The target is the protein-export protein SecB from an unclassified Candidatus Pelagibacter.

Target sequence: MEYKIVTKFLKDISFEVPNAETLLLFENDIHKYNLKIDIKSKVIKNKLIQVDTILKFLDETASERKAQVEVTVAAVANIDGDLTDKEKLERTLLVSIPTEIYPYLFEVFSFLIEKSGLPKLKVEKTVDFEKLYQQRNK

Starting minibinder: GGYIYSDGDGNEFYAYYDYDSKEFRRALYMFTAERRLEKLKEIDSVEEAEEIVKDQEELIEEVEDPELKKEAEKILKKYKKLLKKLKKKNQ

Co-folded model of the target and the binder:
């Protein structure tokens, strides 16, 4: 489905290290951390839809006081097509738009990781959102 | 894995993915491996050095990727060489 990104913006940046103990234990615990990618869409008006792409670095196994890095980039897009075609709309919002904005998200996220006292994480400069979409659970 | 659902009269979609890559897992491993290696270079205690080597051996057992595991074993040889030097110095 055709679309045009009319604007994109850095919606949220969150970096949290709750205490020095978390930093001192990073070498013991960092391998438990995961990357998460969330995509959320919201209709603003008519065919104008905001797509938030969120990249998270966190340890889900701990109960509290963990390091967390999260970046949200929002893309506001005009959808050129029939919104009743839900399969094409879903792929546009969950594959096409995130794929286009991911390089911007990656640059910000990589900078935060580097400045947080972590080594340069080799997160891929591109994400295959089509592959993620095809591997989805119902 | 991950999952997808829709809301907002079927015009709003949500996806929640677990993302993993060889490069990401390697980067996390190398952070620990390099930091522990640098500590090992500064340690004068054989007991502390042995503990670091043991901890790293345990971490290597958790590595699933064969290519990373092979790289990890090469680095572990550097650990063992440093430990051997320290034991000889303290004889």
């Amino acid at each position: 489905m055709e679309y045009k990104i009319v604007t994109k913006f850095l919606k949220d940046i969150s970096f949290e290290v709750p205490n020095a103990e978390t930093l001192l234990l990073f070498e013991n615990d960092i391998h438990k951390y995961n990357l998460k990618i969330d995509i959320k869409s919201k209709v603003i008006k008519n065919k104008l839809i905001q797509v938030d792409t969120i990249l998270k670095f966190l340890d889900e196994t701990a109960s509290e006081r963990k390091a967390q890095v999260e970046v949200t980039v929002a893309a506001v897009a005009n959808i050129d097509g029939d919104l009743t075609d839900k399969e094409k709309l879903e792929r546009t919002l969950l594959v096409s738009i995130p794929t286009e904005i991911y390089p911007y998200l990656f640059e910000v996220f990589s900078f935060l990781i580097e400045k947080s006292g972590l080594p340069k994480l080799k997160v891929e400069k591109t994400v295959d959102f089509e592959k993620l979409y095809q591997q989805r659970n119902k | 894995g991950g999952y997808i659902y829709s809301d907002g009269d079927g015009n709003e979609f949500y996806a929640y993915y677990d993302y993993d890559s060889k490069e990401f897992r390697r980067a996390l491993y190398m952070f620990t491996a390099e930091r522990r290696l640098e500590k090992l270079k500064e340690i004068d205690s054989v007991e502390e050095a042995e503990e670091i080597v043991k901890d790293q051996e345990e971490l290597i057992e958790e590595v699933e990727d064969p290519e990373l595991k092979k790289e990890a074993e090469k680095i572990l040889k550097k650990y063992k060489k440093l430990l051997k030097k320290l034991k000889k110095k303290n004889q």

The structures and binding effects described here may be plausible, but all are computed, not measured.

## Candidate 1

The starting design, our first parent, receives methionine in place of Ile4, phenylalanine in place of Tyr19 and alanine in place of Phe31. Ile4 rests on SecB's Leu94, Tyr133 and Arg136, Tyr19 on its Leu35 and Ile37, and Phe31 on its Ile30 and Pro119.

The candidate is predicted to bind much worse, so the parent stays. The binder settles elsewhere, with Phe19 against SecB's Leu94 and Arg136. Removing the ring at position 31 may loosen the first helix, though the three effects cannot be separated.

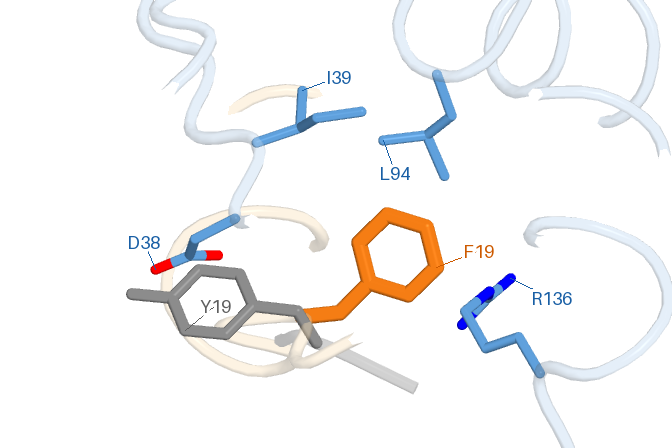
Phenylalanine in place of Tyr19 near SecB's Leu94 and Arg136, with parent overlaid on candidate: old side chain gray, new orange, target residues blue. Throughout, dashed lines are the polar contacts of just the one model drawn; the discussion ignores those that don't recur across predictions.

## Candidate 2

Here we have methionine in place of Tyr3, phenylalanine in place of Leu28 and isoleucine in place of Thr32. Tyr3 only grazes SecB, Leu28 nestles among its Ile30, Phe57 and Leu121, and Thr32 hydrogen-bonds to its Glu27 backbone.

Predicted binding is much weaker, and no reliable pose emerges. Isoleucine lacks threonine's hydroxyl, and phenylalanine may fit the leucine's site poorly.

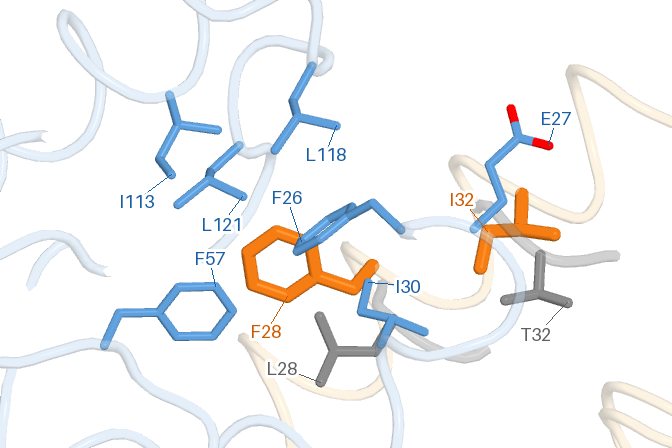
Phenylalanine and isoleucine at positions 28 and 32, near SecB's Glu27, Ile30 and Phe57.

## Candidate 3

This candidate carries phenylalanine in place of Tyr19, aspartate in place of Glu23 and glutamine in place of Arg35. Tyr19 hydrogen-bonds to SecB's Glu124, Glu23 touches its Lys122, and Arg35 lies against its Glu27.

It scores far below the parent. Phe19 keeps its backbone pairing but cannot bond to Glu124, Asp23 loses contact, and Gln35 still meets Glu27. Hydrogen bonds from the binder's Arg25 and Thr32 also vanish, suggesting a less well seated helix.

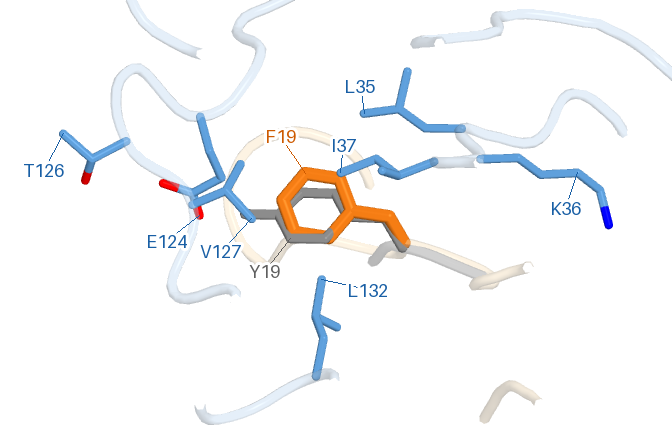
Phenylalanine in place of Tyr19, beside SecB's Leu35, Ile37 and Glu124.

## Candidate 4

Next come tyrosine in place of Gly2, methionine in place of Tyr14 and valine in place of Arg36. Gly2 pairs with the backbone of SecB's Asn137, Tyr14 leans on its Lys40, and Arg36 hydrogen-bonds to its Asn28.

The set is predicted to be very harmful, leaving the binder's placement uncertain. Valine cannot supply arginine's hydrogen bond, and a ring may not fit where glycine sat.

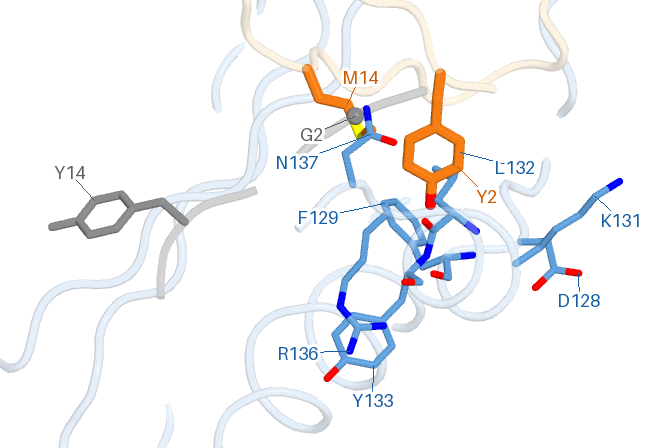
Tyrosine and methionine at positions 2 and 14, overlaid on the parent's pose, with SecB's Tyr133, Arg136 and Asn137.

## Candidate 5

The mutations are alanine in place of Tyr3, lysine in place of Phe31 and arginine in place of Lys39. Tyr3 brushes SecB's Asn137, Phe31 covers its Phe26, Glu27, Ile30 and Pro119, and Lys39 forms a salt bridge with that Glu27.

Together they are expected to hurt. Lys31 retains only Pro119, and Arg39 finds no steady partner. A flexible, charged side chain probably covers this largely nonpolar patch less well than a ring.

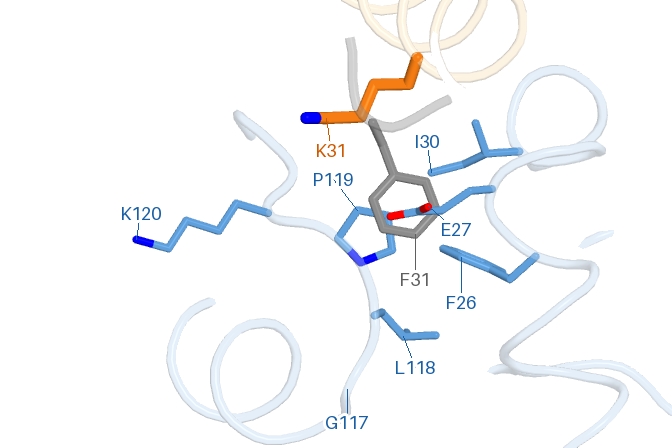
Lysine in place of Phe31, near SecB's Phe26, Ile30 and Pro119.

## Candidate 6

Now we try isoleucine in place of Glu12, leucine in place of Phe13 and glutamine in place of Phe24. Glu12 hydrogen-bonds to SecB's Val43 backbone, Phe13 sits against its Leu89, Glu90, Leu93 and Leu94, and Phe24 against its Leu35 and Phe57.

Predicted binding is far weaker. Ile12 reaches Leu93, but Leu13 gives up Leu89 and Leu94, while Gln24 trades Phe57 for backbone hydrogen bonds. These gains apparently cannot replace two aromatic anchors.

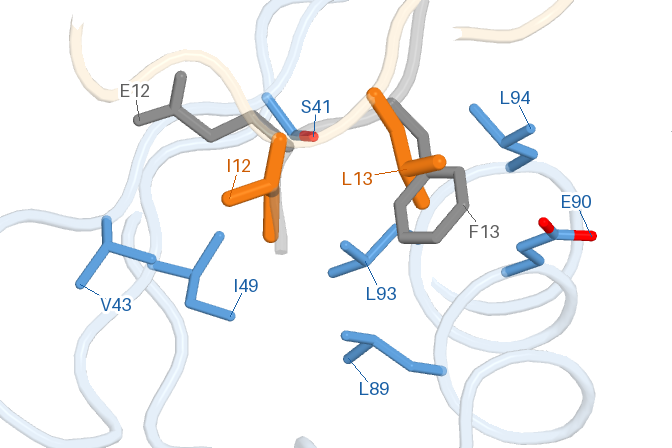
Isoleucine and leucine at positions 12 and 13, near SecB's Ser41, Val43 and Leu93.

## Candidate 7

This one has glutamine in place of Phe13, tryptophan in place of Asp18 and glutamate in place of Ala27. Phe13 occupies SecB's leucine patch, Asp18 forms a salt bridge with its Lys36, and Ala27 touches its Leu121.

The candidate is predicted to bind worse. Gln13 keeps its hydrogen bonds to SecB's Ser41 but none of the packing, Trp18 merely leans on Lys36, and the new glutamate meets Lys122. Strand pairing seems not to make up for the lost packing and charge pair.

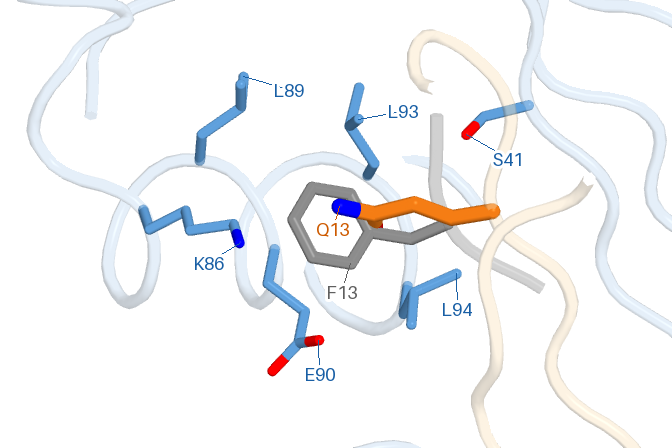
Glutamine in place of Phe13, with SecB's Ser41, Leu89, Leu93 and Leu94.

## Candidate 8

Consider tryptophan in place of Tyr17 and glutamine in place of both Leu28 and Leu59. Tyr17 lies on SecB's Ile37 and Leu132, both leucines touch its His31, and Leu28 also reaches its Phe57.

The result scores well below the parent, without a dependable pose. A polar amide at position 28 is probably costly among hydrophobic neighbors.

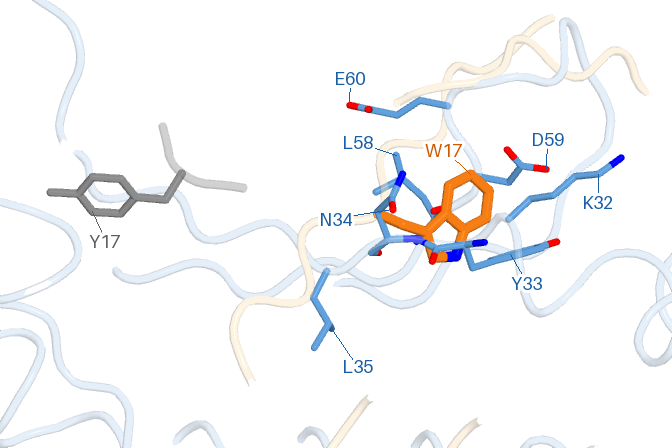
Tryptophan in place of Tyr17, overlaid on the parent's pose, with SecB's Tyr33, Asn34 and Leu35.

## Candidate 9

Three rings change: tyrosine in place of Phe13, aspartate in place of Tyr17 and lysine in place of Phe24. The originals contact SecB's Leu93, Ile37 and Phe57, respectively.

This is expected to hurt badly, and the complex cannot be modelled with confidence. Charges at two hydrophobic sites could explain it, so the extra hydroxyl at position 13 cannot be judged alone.

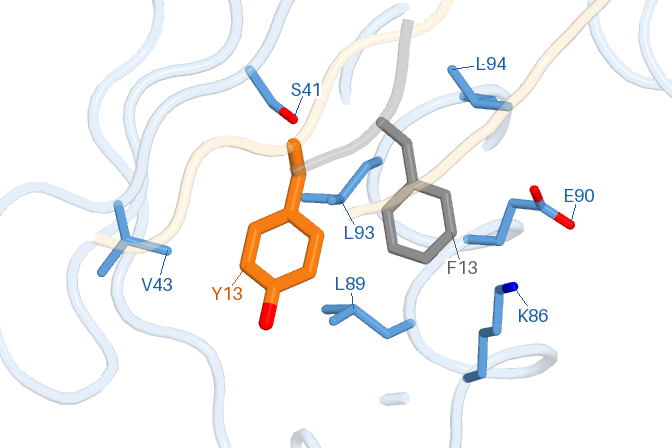
Tyrosine in place of Phe13, near SecB's Leu89, Glu90 and Leu93.

## Candidate 10

The parent takes glutamine in place of Ile4, tryptophan in place of Ala15 and leucine in place of Arg25. Ile4 and Ala15 both touch SecB's Leu94, while Arg25 hydrogen-bonds to its Asn34 and the backbone of His31 and Tyr33.

Binding is predicted to be much worse, with no trustworthy pose. Tryptophan may crowd the paired strands, and leucine cannot reproduce arginine's bonds.

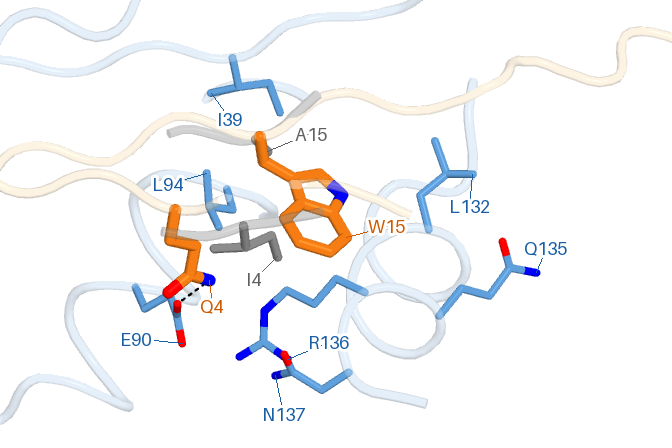
Glutamine and tryptophan at positions 4 and 15, near SecB's Ile39, Leu94 and Arg136.

## Candidate 11

The first helix receives tyrosine in place of Phe31, valine in place of Thr32 and lysine in place of Arg35. All three originals contact SecB's Glu27.

The candidate scores below the parent. The binder relocates, putting Tyr31 near SecB's Val43, Val32 near Lys86 and Lys35 near Leu83. Losing threonine's hydrogen bond may contribute, but the contacts do not explain so large a move.

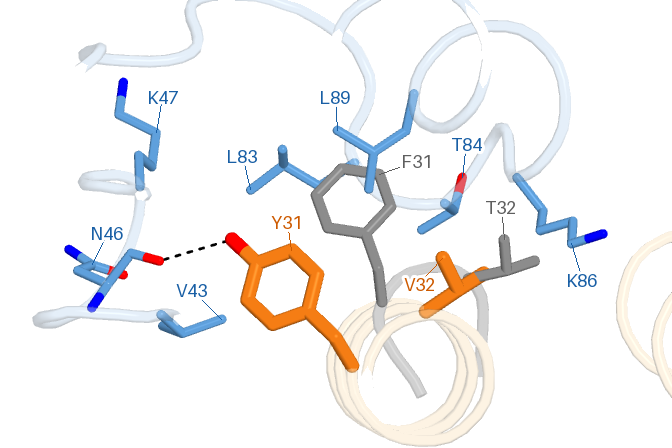
Tyrosine and valine at positions 31 and 32, with parent overlaid on candidate, near SecB's Val43, Leu83 and Lys86.

## Candidate 12

We next try asparagine in place of Phe13, alanine in place of Arg25 and proline in place of Arg36. Phe13 covers SecB's leucine patch, and the arginines hydrogen-bond to its Asn34 and Asn28, respectively.

The combination is predicted to be strongly harmful, and no pose is convincing. It removes nonpolar bulk and hydrogen-bond donors, and proline may also distort the helix.

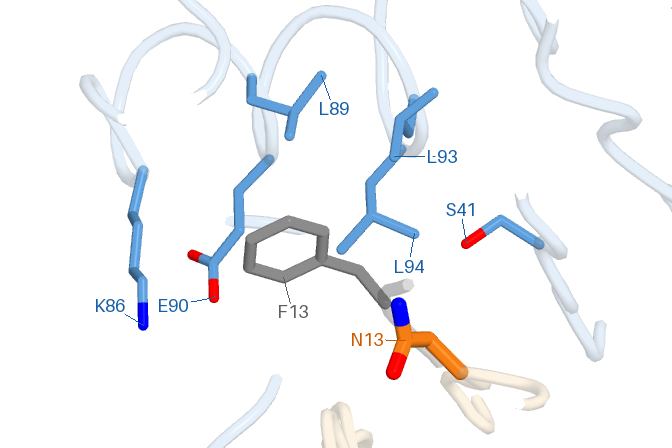
Asparagine in place of Phe13, with SecB's Ser41, Leu93 and Leu94.

## Candidate 13

This candidate has alanine in place of Glu23, lysine in place of Ala27 and tyrosine in place of Arg35. Glu23 touches SecB's Lys122 and lies near its like-charged Glu124, Ala27 meets its Leu121, and Arg35 its Glu27.

Predicted binding is stronger, making this the new parent. Ala23 has no steady contact, Lys27 hydrogen-bonds to the Lys122 backbone, and Tyr35 spans SecB's Glu27 and Asn28. The binder's Asp20 also gains a bond to SecB's Leu35 backbone. Less charge repulsion and broader packing may both contribute.

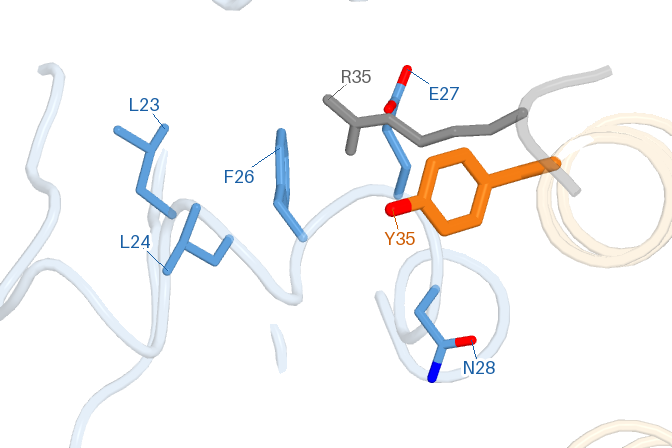
Tyrosine in place of Arg35, beside SecB's Glu27 and Asn28.

## Candidate 14

The new parent receives proline in place of Asp20, glutamine in place of Arg25 and tyrosine in place of Leu59. Asp20 bonds to SecB's backbone at Leu35, Arg25 at His31 and Tyr33, and Leu59 touches that His31.

It is predicted to bind far worse, and its position is unresolved. Proline cannot make aspartate's bond, and glutamine may lack arginine's reach.

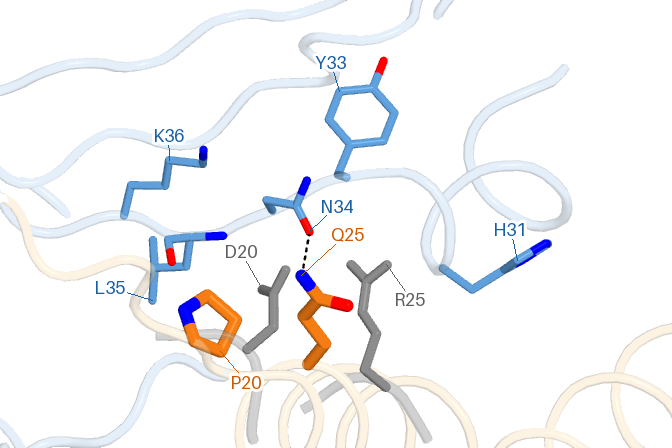
Proline and glutamine at positions 20 and 25, near SecB's His31, Tyr33 and Leu35.

## Candidate 15

Here the mutations are arginine in place of Tyr3, alanine in place of Tyr19 and phenylalanine in place of Tyr35. Tyr3 hardly meets SecB, Tyr19 contacts its Leu35, Ile37, Val127 and Leu132, and Tyr35 its Glu27 and Asn28.

The set is predicted to be helpful and becomes the parent. Arg3 has no steady contact, and Phe35 keeps tyrosine's partners, so the hydroxyl looks dispensable. Ala19 preserves backbone pairing and touches SecB's Leu35, Lys36 and Ile37. Its small size may let neighbors settle closer: the binder's Ser21 now bonds to Glu124, and Phe24 reaches Val123.

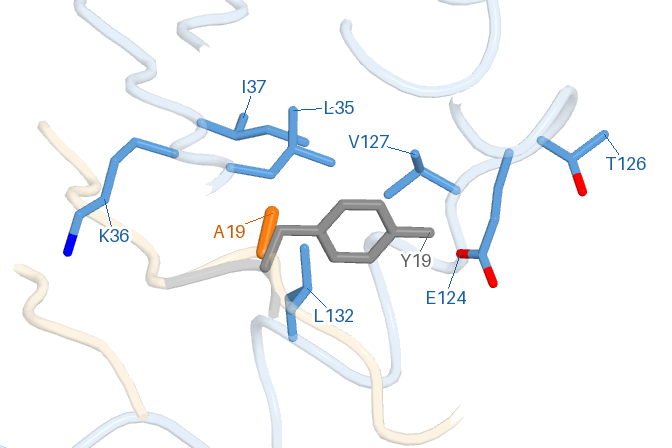
Alanine in place of Tyr19, beside SecB's Leu35, Lys36 and Ile37.

## Candidate 16

We introduce isoleucine in place of both Tyr14 and Ala19, and phenylalanine in place of Leu28. Tyr14 leans on SecB's Lys40, Ala19 pairs with its Leu35, and Leu28 contacts its Ile30, Phe57 and Leu121.

Predicted binding is much weaker. Ile14 keeps Lys40, Ile19 adds Leu132, and Phe28 adds His31. However, the binder's Ser21 loses Glu124 and Phe24 loses Phe57, suggesting that extra bulk displaces useful neighbors.

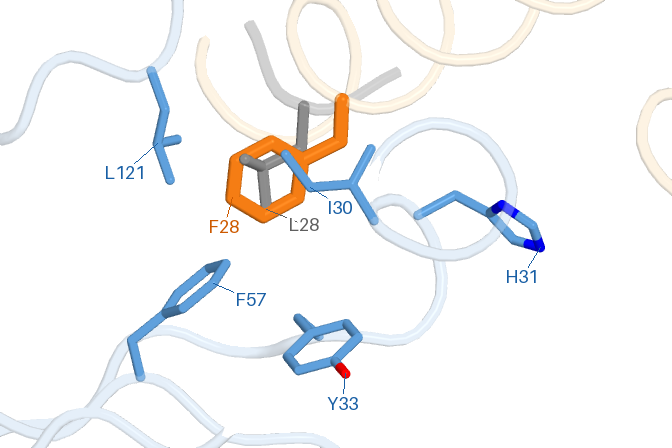
Phenylalanine in place of Leu28, among SecB's Ile30, His31, Phe57 and Leu121.

## Candidate 17

This variant carries aspartate in place of Ile4, serine in place of Ala15 and isoleucine in place of Leu28. Ile4 and Ala15 share SecB's Leu94, and Leu28 sits against its Phe57 and Leu121.

It scores far below the parent. Ser15 and Ile28 keep their contacts, but Asp4 disengages and the binder's Gly2 loses its pairing with Asn137. A charge on this hydrophobic site is the likeliest cause.

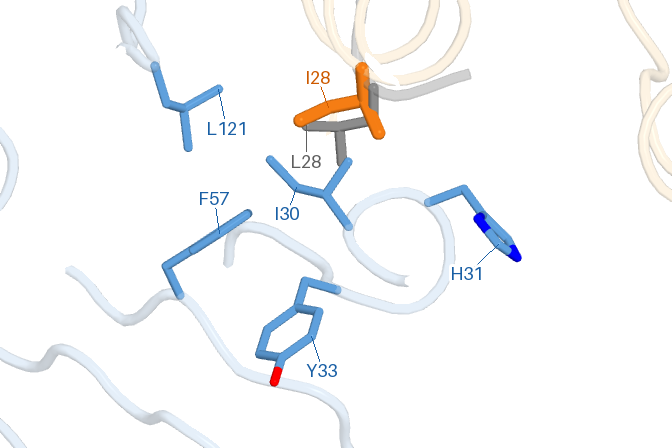
Isoleucine in place of Leu28, among SecB's Ile30, Phe57 and Leu121.

## Candidate 18

The parent takes threonine in place of Phe13, serine in place of Arg36 and histidine in place of Leu59. The originals contact SecB's leucine patch, Asn28 and His31, respectively.

These mutations are expected to hurt greatly, and no credible pose results. Threonine is probably too small to cover the patch, and serine too short to reach Asn28.

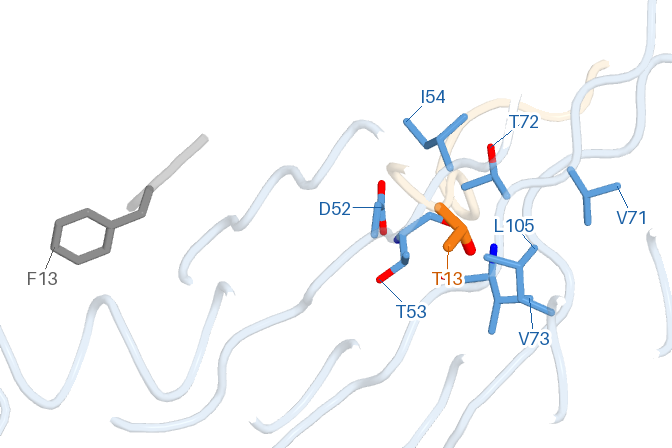
Threonine in place of Phe13, overlaid on the parent's pose, with SecB's Ile54, Val71 and Val73.

## What SecB asks of a binder

Candidate 15 is the best overall and is predicted to bind far better than the start. It carries Arg3, Ala19, Ala23, Lys27 and Phe35.

Final sequence: GGRIYSDGDGNEFYAYYDADSKAFRRKLYMFTAEFRLEKLKEIDSVEEAEEIVKDQEELIEEVEDPELKKEAEKILKKYKKLLKKLKKKNQ

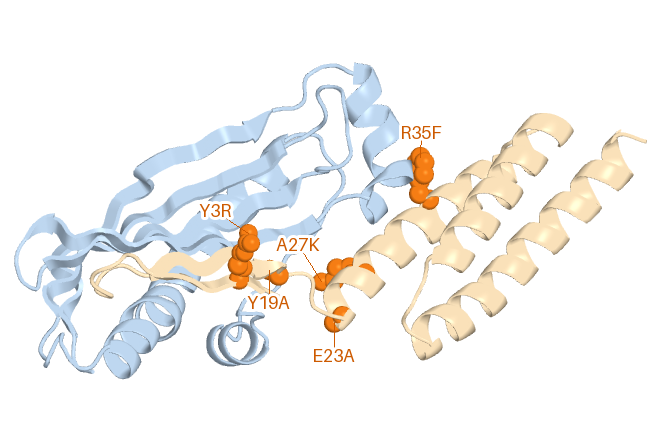
The final complex, with SecB pale blue, the binder pale orange and side chains changed from the start as orange spheres.

Every mutation came in a group, so individual preferences are inferences. The predictions favor a binder strand whose positions 13, 15, 17 and 19 pair with SecB's backbone from Ser41 to Leu35. They favor hydrophobic Ile4, Phe13 and Tyr17 against the target's nonpolar surface, alanine at 15 and 19, and Asp18 opposite SecB's Lys36.

On the binder's helix, they favor Phe24, Leu28 and Phe31 over the target patch formed by Ile30, Phe57, Pro119 and Leu121, with an aromatic ring at 35. The binder's Asp20, Ser21, Arg25, Lys27, Thr32 and Arg36 supply the surrounding hydrogen bonds.

The predictions argue against polar or charged replacements for the hydrophobic anchors, extra bulk at 15, 19 or 28, an acid at 23 near SecB's Glu124, and stripping the helix of its hydrogen-bonding side chains.